Designing a minibinder against a cyanovirin-N homolog

The target is a cyanovirin-N homolog from the leotiomyceta fungi, and the sequence used may be a single domain of it.

Target sequence: MSFHVTAEDARIEVRDNRTILFARLRREDGEWNDASYELDQIIGNNDGHFQWGGQNFTETAEDIRFHPKEGAAEQPILRARLRDCNGEFHDRDVNLTEIVENVNGEFQAKF

The binder is a helical miniprotein of 89 residues.

Starting design: SEEEQKKAAKEIVEVRKKYGASKKLPRFISLVNAHNNVDELAILFKKLSEEEREKADKIYEEISKIQEKYGIKGYERLKVFKKIKKLAQ

Predicted starting complex, target first:
């Protein structure tokens, strides 16, 4: 289940080289749960590109920001400048609906 | 494509789960993927335990195969990893 239609107040915090996603997620019983997910557990940096299924992208990223309702489709977009193997930074994005989902009020990686 | 990315991601996660990790090993792997200073990376590799070094070998081989299978850039990192090992001894 895509989290952006069953989530409220989605936001990130970047601390200690970790990017943590927070949101209120709707449970199957209709109640809400305050949930979080450390995105560095399943997102990495592969030569200046977000690596789906990788880890620890934050340590080699700059200007990490989150747009919970970006564009006409109101998608939760994570943006960052990612360092490549030559030390150059590239502006990249990833749609978090492709990365995590809501399972009964808790975040789970989709892979 | 995004479909290939998702398929690759599922296989990459299974490789990481299969070999488990201390904090040092996942950080080393991520730095190799985004850092081109092989001398610094060789120092970090030396700080890994023997078990972690053996796991790194297997992880890099398997991830490289997955990336090649799905046409994802970055499978050349196995060559960089092998150079790091040689510099570390």
């Amino acid at each position: 289940m895509s989290f952006h239609v069953t989530a409220e107040d989605a936001r990130i915090e970047v601390r200690d080289n970790r990017t943590i996603l927070f949101a209120r997620l709707r449970r199957e019983d209709g109640e809400w749960n305050d949930a979080s997910y450390e995105l560095d557990q399943i997102i990495g940096n592969n030569d200046g590109h977000f690596q789906w299924g990788g880890q620890n992208f934050t340590e080699t990223a700059e200007d990490i920001r989150f747009h919970p309702k970006e564009g006409a489709a109101e998608q939760p977009i994570l943006r960052a400048r990612l360092r490549d193997c030559n030390g150059e930074f590239h502006d990249r994005d990833v749609n978090l609906t492709e990365i995590v989902e809501n399972v009964n009020g808790e975040f789970q990686a989709k892979f | 494509s995004e479909e290939e990315q998702k398929k690759a991601a599922k296989e990459i996660v299974e490789v990481r789960k299969k070999y488990g990790a201390s904090k040092k090993l996942p950080r080393f792997i991520s730095l190799v993927n985004a850092h081109n200073n092989v001398d610094e990376l060789a120092i970090l590799f030396k700080k890994l335990s023997e078990e972690e070094r053996e796991k790194a070998d297997k992880i890099y081989e398997e991830i490289s195969k997955i990336q090649e299978k799905y046409g994802i850039k970055g499978y050349e990192r196995l060559k960089v990893f092998k150079k790091i090992k040689k510099l570390a001894q």

The site on the target includes Trp52 and Phe111, a polar stretch at Asn45 to Asp47, a loop from Gly53 to Asn56, and the acidic Glu59 and Glu98. The binder's first helix lies over Trp52 and Phe111, and its second runs past Asn56 and Glu59. Every structure and outcome here is computed: a score for the predicted interface settles each comparison, and nothing is measured in an assay. Each trial changes the working design, the best binder so far, and is judged against it.

Trial 1. What happens with p.Lys6Ser in the first helix and p.Ala34Asn in the loop after the second?

Result: The variant is far inferior by the score. Lys6 rests on the target's Trp52 and forms a salt bridge with Glu98, while Ala34 fits against the target's Asn45 and Thr60 and hydrogen-bonds to Arg83 through its backbone. The variant has no reliable predicted placement. Serine lacks lysine's reach and charge, and asparagine may crowd the alanine's niche, so either could be responsible.

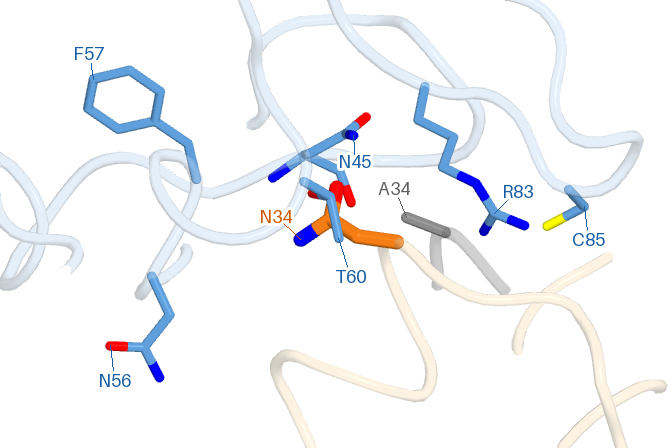
The change p.Ala34Asn is overlaid on the earlier pose near the target's Asn45, Thr60 and Arg83, with the old side chain gray, the new one orange and target residues blue. In every panel, a dashed line is a polar contact in that particular model; the text goes by what most predictions agree on, which may be fewer bonds.

Trial 2. How does the binder fare with p.Ile12Pro in the first helix and p.Ala34Val?

Result: By the score it is far inferior, and its position on the target becomes uncertain. Ile12 only grazes the target's Gln51 and Gly53, but proline could bend the helix that carries it. Valine also adds branched bulk beside the target's Thr60. The two effects cannot be separated.

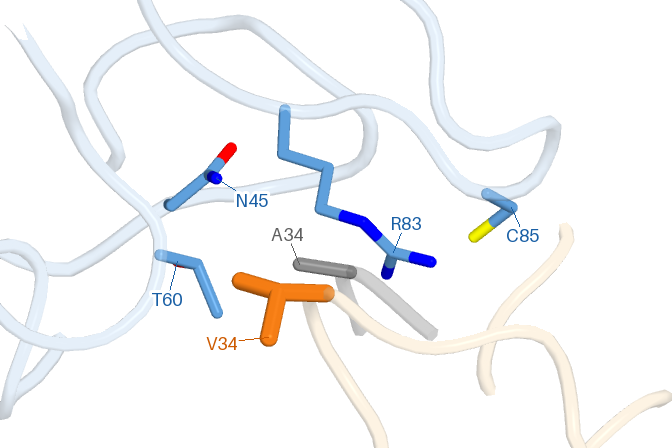
The change p.Ala34Val is overlaid on the earlier pose beside the target's Asn45, Thr60 and Arg83.

Trial 3. What follows from p.Ile12Phe and p.Arg16Tyr, together with p.Gln67Tyr in the fourth helix?

Result: This combination is far inferior, with no dependable pose. Arg16 hydrogen-bonds to the target's Gln55 and to the backbone of Gln41 and Gly53, a network that tyrosine's single hydroxyl is unlikely to reproduce. The binder's Ile12 and Gln67 make only glancing contacts beforehand. Arg16 is the natural suspect, though three rings arrive at once.

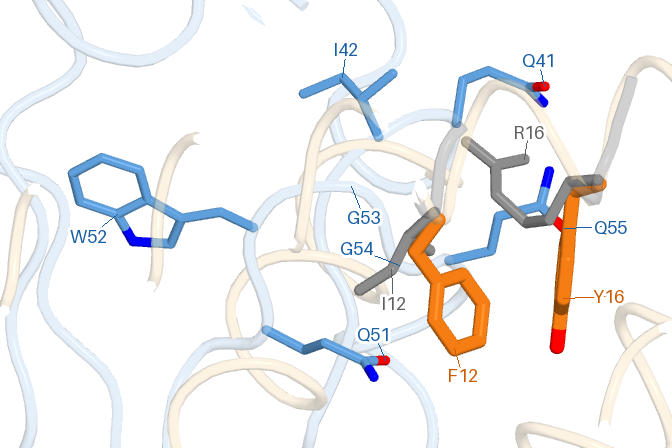
The changes p.Arg16Tyr and p.Ile12Phe are overlaid on the earlier pose near the target's Gln41, Gln51, Gly53 and Gln55.

Trial 4. What does p.Ala9Pro do on its own?

Result: It leaves the design far inferior by the score. Ala9, in the first helix, nestles against the target's Trp52 and Phe111, and with proline no convincing complex is predicted. Proline lacks the backbone NH that a helix needs, so it probably distorts the surface that meets these rings.

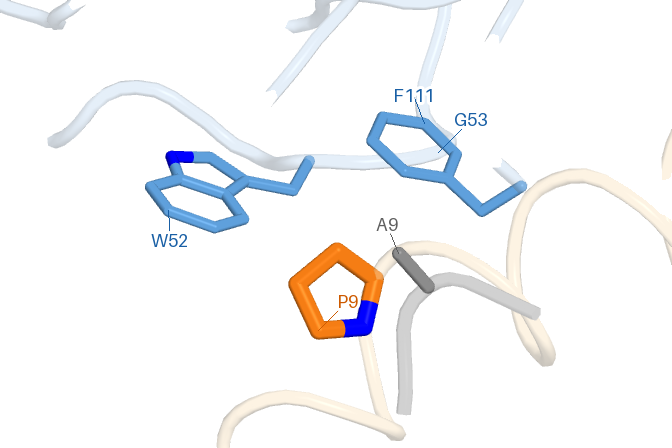
The change p.Ala9Pro is overlaid on the earlier pose by the target's Trp52, Gly53 and Phe111.

Trial 5. How do p.Ile12Thr and, in the second helix, p.Arg27His compare?

Result: The pair is inferior by the score, and the docking is uncertain. Arg27 lies against the target's Glu59 in a salt bridge, which the shorter, mostly neutral histidine is poorly suited to keep. Threonine makes the binder's position 12 more polar and less inclined to form a helix. Either may contribute.

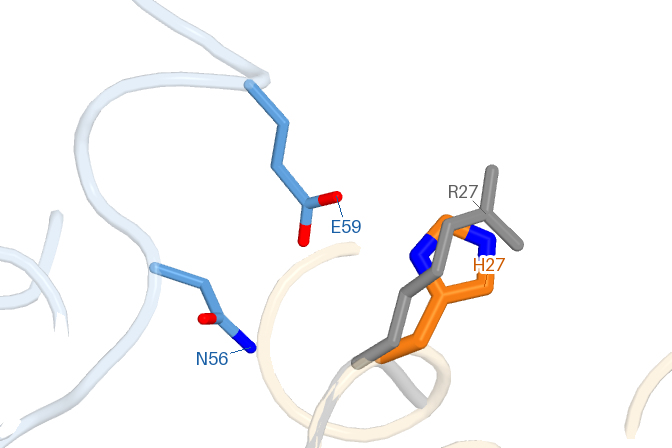
The change p.Arg27His is shown with the target's Asn56 and Glu59.

Trial 6. What comes of p.Arg27Tyr and p.Ser30Thr in the second helix, with p.Arg77Asn in the fifth?

Result: The variant is superior by the score and becomes the working design. Tyr27 still leans on the target's Glu59, without the salt bridge. Where Ser30 brushed the surface, Thr30 sits against the target's Asn56 and hydrogen-bonds to it. Asn77 trades arginine's contact with the target's Cys85 for a hydrogen bond to Asn46. Short polar side chains plausibly suit these amides, but no single change can take the credit.

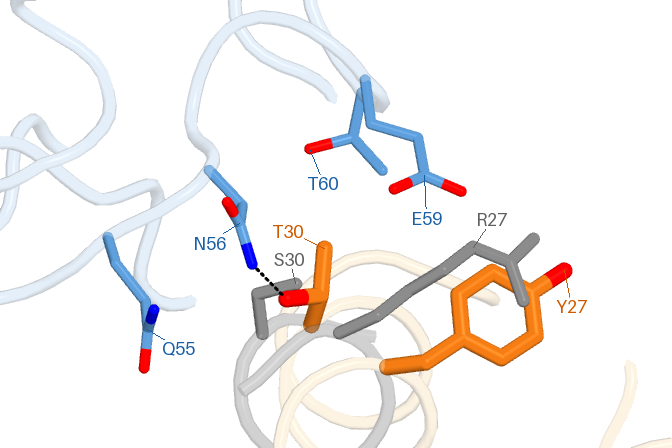
The changes p.Ser30Thr and p.Arg27Tyr are shown with the target's Gln55, Asn56, Glu59 and Thr60.

Trial 7. What is the effect of p.Leu31Lys in the second helix alongside p.Gln67Tyr?

Result: Far inferior by the score, this variant has no settled pose. Gln67 in the working design hydrogen-bonds to the target's Asn46, and tyrosine may disturb that bond. Leu31 has no lasting target contact, so any harm from lysine could be indirect, perhaps through the binder's own fold.

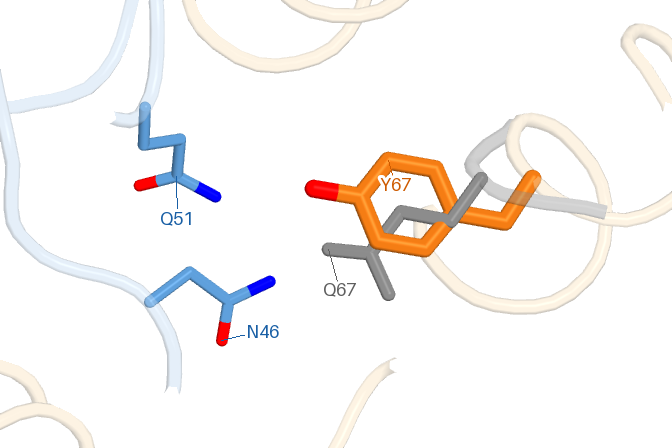
The change p.Gln67Tyr is overlaid on the earlier pose near the target's Asn46 and Gln51.

Trial 8. Where do p.Arg16Ala and p.Asn77Asp leave the design?

Result: They leave it far inferior, without a trustworthy placement. Arg16 here hydrogen-bonds to the target's Gln55 and the backbone of Gln41, Gly53 and Gly54, which alanine's methyl cannot do. Aspartate keeps the shape of Asn77 but swaps a hydrogen-bond donor for a negative charge beside the target's Asn46. Both losses are plausible causes.

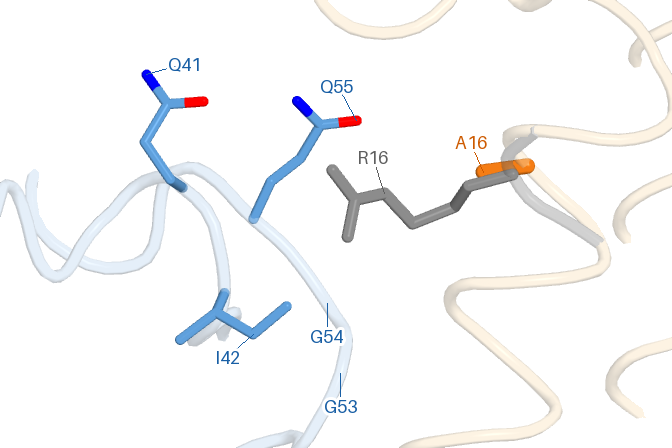
The change p.Arg16Ala is overlaid on the earlier pose by the target's Gln41 and Gly53 to Gln55.

Trial 9. How does the score respond to p.Glu2Lys in the first helix, p.Ile12Leu and p.Ala34Glu?

Result: The variant is far inferior, and the prediction cannot place it firmly. Glu2 touches the target's Trp52 and sits near the like-charged Glu98, so lysine looks reasonable on charge alone. Leucine reshapes the binder's contact with the target's Gln51 and Gly53. Glutamate puts a long charged chain where Ala34 fits against the target's Thr60 and Arg83. That niche may be too tight, although Ala34 is never changed alone.

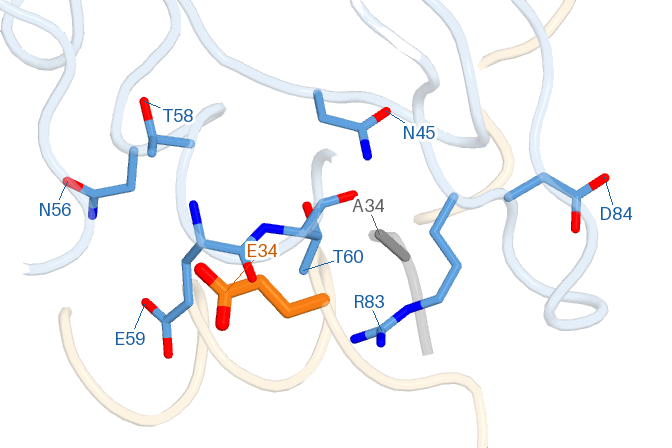
The change p.Ala34Glu is overlaid on the earlier pose near the target's Glu59, Thr60, Arg83 and Asp84.

Trial 10. What if p.Glu2Lys is combined with p.Ala9Gly and p.Arg16Ser?

Result: By the score the design is far inferior, and no clear pose emerges. Glycine removes the methyl that meets the target's Trp52 and Phe111 and tends to loosen a helix. Serine is probably too short for Arg16's bonds to the target loop. Any benefit from lysine near the target's Glu98 is hidden.

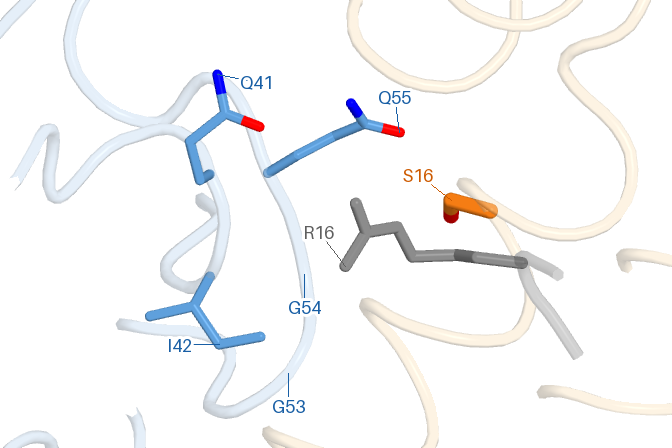
The change p.Arg16Ser is overlaid on the earlier pose by the target's Gln41 and Gly53 to Gln55.

Trial 11. And what of p.Glu2Arg, p.Ala9Gly and p.Arg16Lys?

Result: This set is far inferior by the score. Arg2 forms a salt bridge with the target's Glu98, but the binder's Lys6 loses its own, and position 2 no longer packs on Trp52. Gly9 only skims the target's Trp52 and Gly53. Lys16 keeps bonds to the target's Gly53, Gly54 and Gln55, yet loses the Gln41 bond and arginine's close packing. The binder's Thr30 also shifts its hydrogen bond from Asn56 to the Gln55 backbone. The pattern suggests that charge cannot make up for lost fit along the first helix.

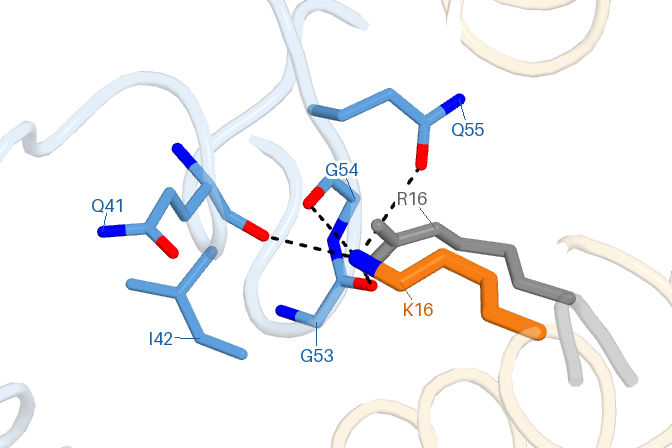
The change p.Arg16Lys is shown with the target's Gln41 and Gly53 to Gln55.

Trial 12. How does p.Glu2Val perform with p.Gln67Tyr?

Result: The pair is superior by the score, and both changes join the working design. Val2 keeps the contacts with the target's Trp52 and Glu98 while removing the like-charge pairing. Tyr67 hydrogen-bonds to the target's Gln51, where glutamine bonded to Asn46, and the binder's Val13 gains contact with Phe111. Either change may drive the gain. Tyr67 also appeared in trials 3 and 7, which suggests that its companions caused those setbacks or that its value depends on context.

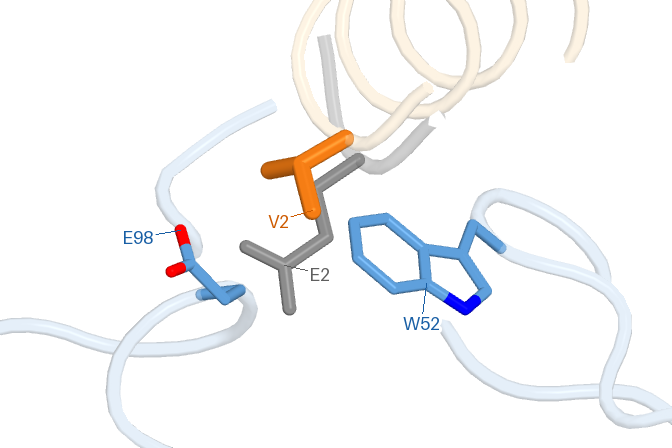
The change p.Glu2Val is shown with the target's Trp52 and Glu98.

Trial 13. What happens with p.Thr30Ser and, in the third helix, p.Asp39Ile?

Result: The variant is inferior by the score. Thr30's hydrogen bond and packing with the target's Asn56 dwindle to a light touch with serine, and the binder's Arg16 loses its bond to the Gly54 backbone. Neither residue at position 39 holds a target contact. Threonine's methyl may help seat the second helix, though an indirect effect of Ile39 remains possible.

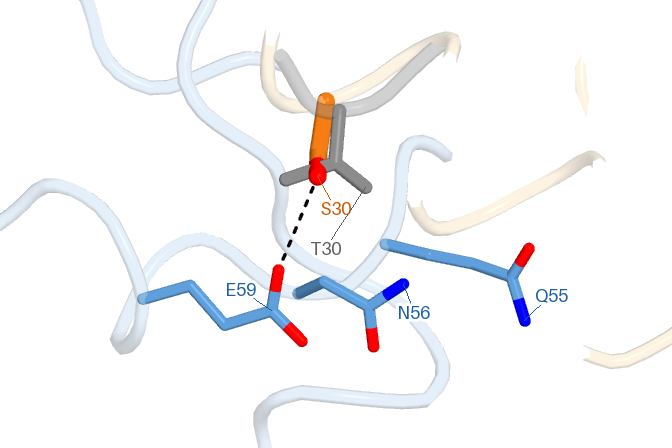
The change p.Thr30Ser is shown with the target's Gln55, Asn56 and Glu59.

Trial 14. How do p.Tyr67Met and the fifth-helix changes p.Tyr75Arg and p.Glu76Lys fare?

Result: Together they are far inferior, and the binding position is unresolved. Methionine lacks the hydroxyl with which Tyr67 can bond to the target's Gln51. Arginine replaces a ring that rests on the target's Asn46 and His49, while Glu76 has no regular target contact. Losing either tyrosine could matter, as could the added positive charge.

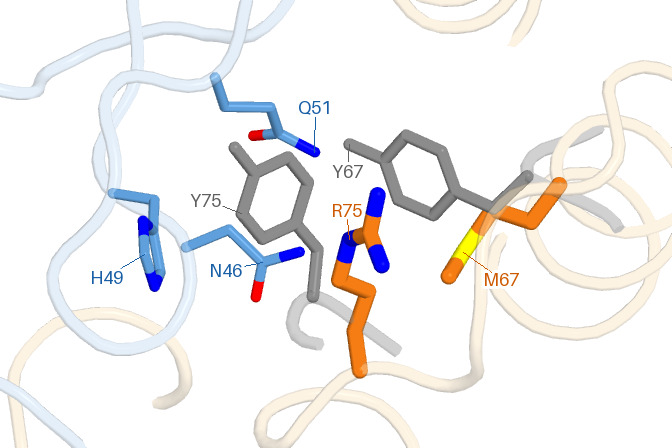
The changes p.Tyr75Arg and p.Tyr67Met are overlaid on the earlier pose near the target's Asn46, His49 and Gln51.

Trial 15. What does p.Tyr67Phe do alone?

Result: It is far inferior by the score, with no secure pose. Phenylalanine keeps the ring and removes only the hydroxyl, so the hydrogen bond to the target's Gln51 is the likely loss. A polar tip seems to matter here, consistent with glutamine also being workable.

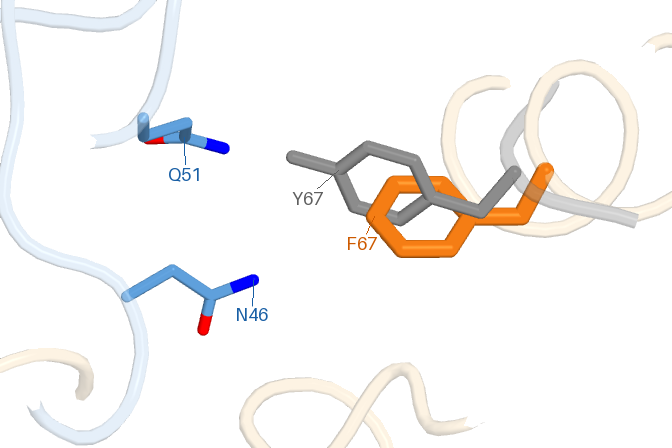
The change p.Tyr67Phe is overlaid on the earlier pose near the target's Asn46 and Gln51.

Trial 16. What does p.Glu76Gln do alone?

Result: The variant is about level by the score, and the working design keeps Glu76. Neither side chain maintains contact with the target, so this charge appears to matter little.

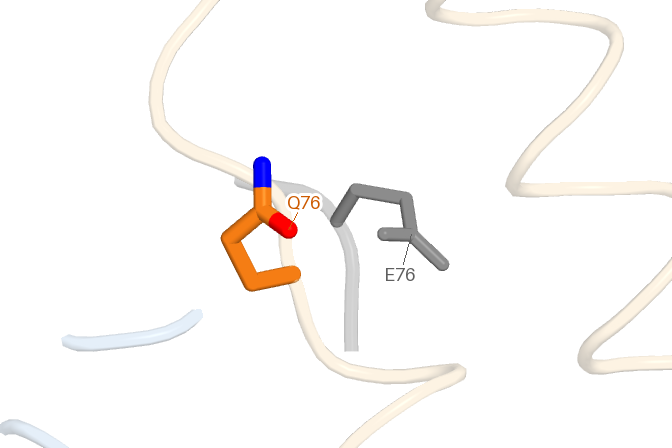
The change p.Glu76Gln is shown, with no target residue close enough to be drawn.

Trial 17. What follows from p.Arg16Glu with p.Asn33Leu in the second helix?

Result: The score finds this far inferior, and the complex is not reliably predicted. Glutamate cannot donate hydrogen bonds to the target's backbone carbonyls as Arg16 can. Asn33 bonds backbone to backbone with the target's Asp47, which leucine could in principle preserve, though it brings a greasy side chain to a polar patch. The loss of arginine is the likelier cause, but it is not isolated.

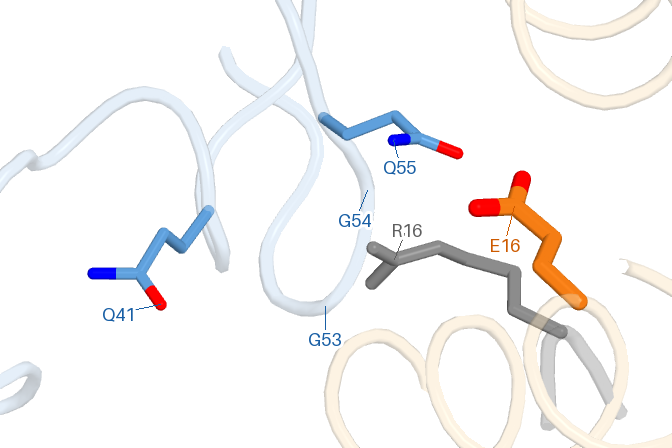
The change p.Arg16Glu is overlaid on the earlier pose by the target's Gln41 and Gly53 to Gln55.

Trial 18. How does p.Tyr27Arg, a return to the starting residue, compare?

Result: It is superior by the score and is carried forward. Arg27 keeps the packing on the target's Glu59 and restores the salt bridge, the probable source of the gain. Other contacts shift: Thr30 bonds to the target's Gln55 backbone instead of Asn56, Tyr67 and Lys73 gain contacts with its Asn46, and Arg16 releases its Gly54. In hindsight, trial 6 probably owed its gain to Thr30, Asn77 or both.

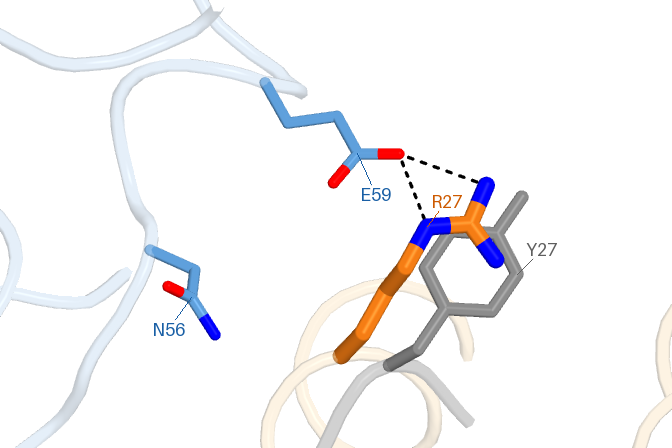
The change p.Tyr27Arg is shown with the target's Asn56 and Glu59.

Trial 19. What comes of p.Val32Thr in the second helix and p.Asn36His in the following loop?

Result: The pair is inferior by the score. Val32's faint contact with the target's Cys85 disappears, and His36 just reaches the target's Arg83, where asparagine had no steady partner. Elsewhere the binder's Tyr75 and Val80 gain contacts, while Arg27 loses its packing on Glu59 and Lys73 its bond to Asn46. These small shifts do not clearly explain the result.

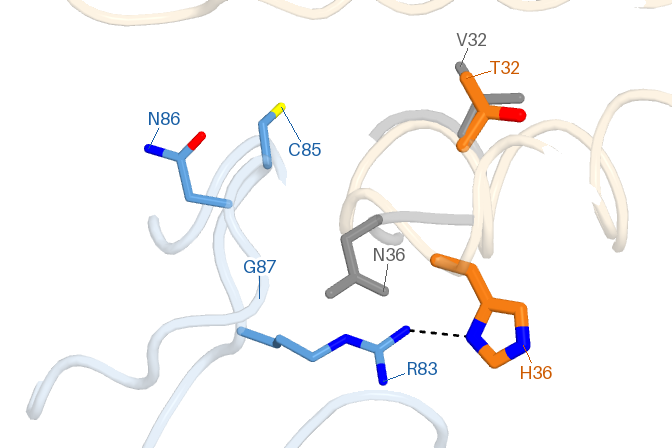
The changes p.Asn36His and p.Val32Thr are shown with the target's Arg83, Cys85, Asn86 and Gly87.

The best design overall is that of trial 18, which carries p.Glu2Val, p.Ser30Thr, p.Gln67Tyr and p.Arg77Asn. It is far superior to the start by the score, and its interface is predicted with confidence.

Final design: SVEEQKKAAKEIVEVRKKYGASKKLPRFITLVNAHNNVDELAILFKKLSEEEREKADKIYEEISKIYEKYGIKGYENLKVFKKIKKLAQ

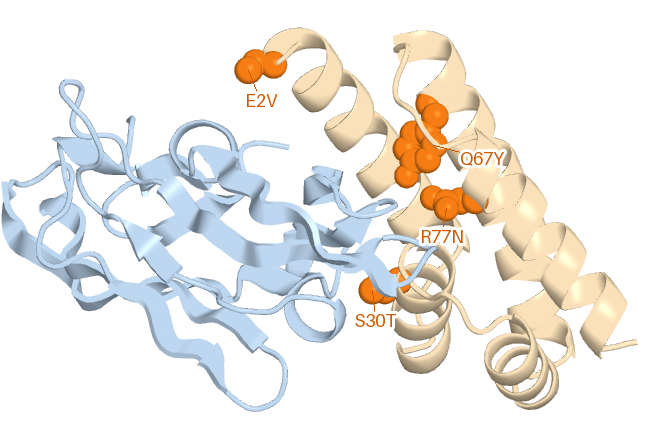
The whole final complex is shown with the target pale blue, the binder pale orange and the side chains that differ from the start as orange spheres.

The predictions favor an unbroken first helix fitted closely over the target's Trp52 and Phe111, with a small nonpolar Val2, a compact Ala9, and Lys6 reaching the target's Glu98. They favor arginine at binder position 16, to bond with the target's Gly53 backbone and Gln55, and at 27, to pair with its Glu59. The target's amides are best met by polar groups: Thr30 beside Gln55 and Asn56, the Tyr67 hydroxyl at Gln51, and Asn77 at Asn46. A small Ala34 suits the niche by the target's Thr60 and Arg83.

The predictions disfavor proline or glycine in the first helix, replacements for Arg16, larger residues at 34, and a side chain without a polar tip at 67. The evidence is firmest for Arg27, for the Tyr67 hydroxyl and against Pro9, each tested alone. The other preferences are inferred from combined changes and modelled contacts.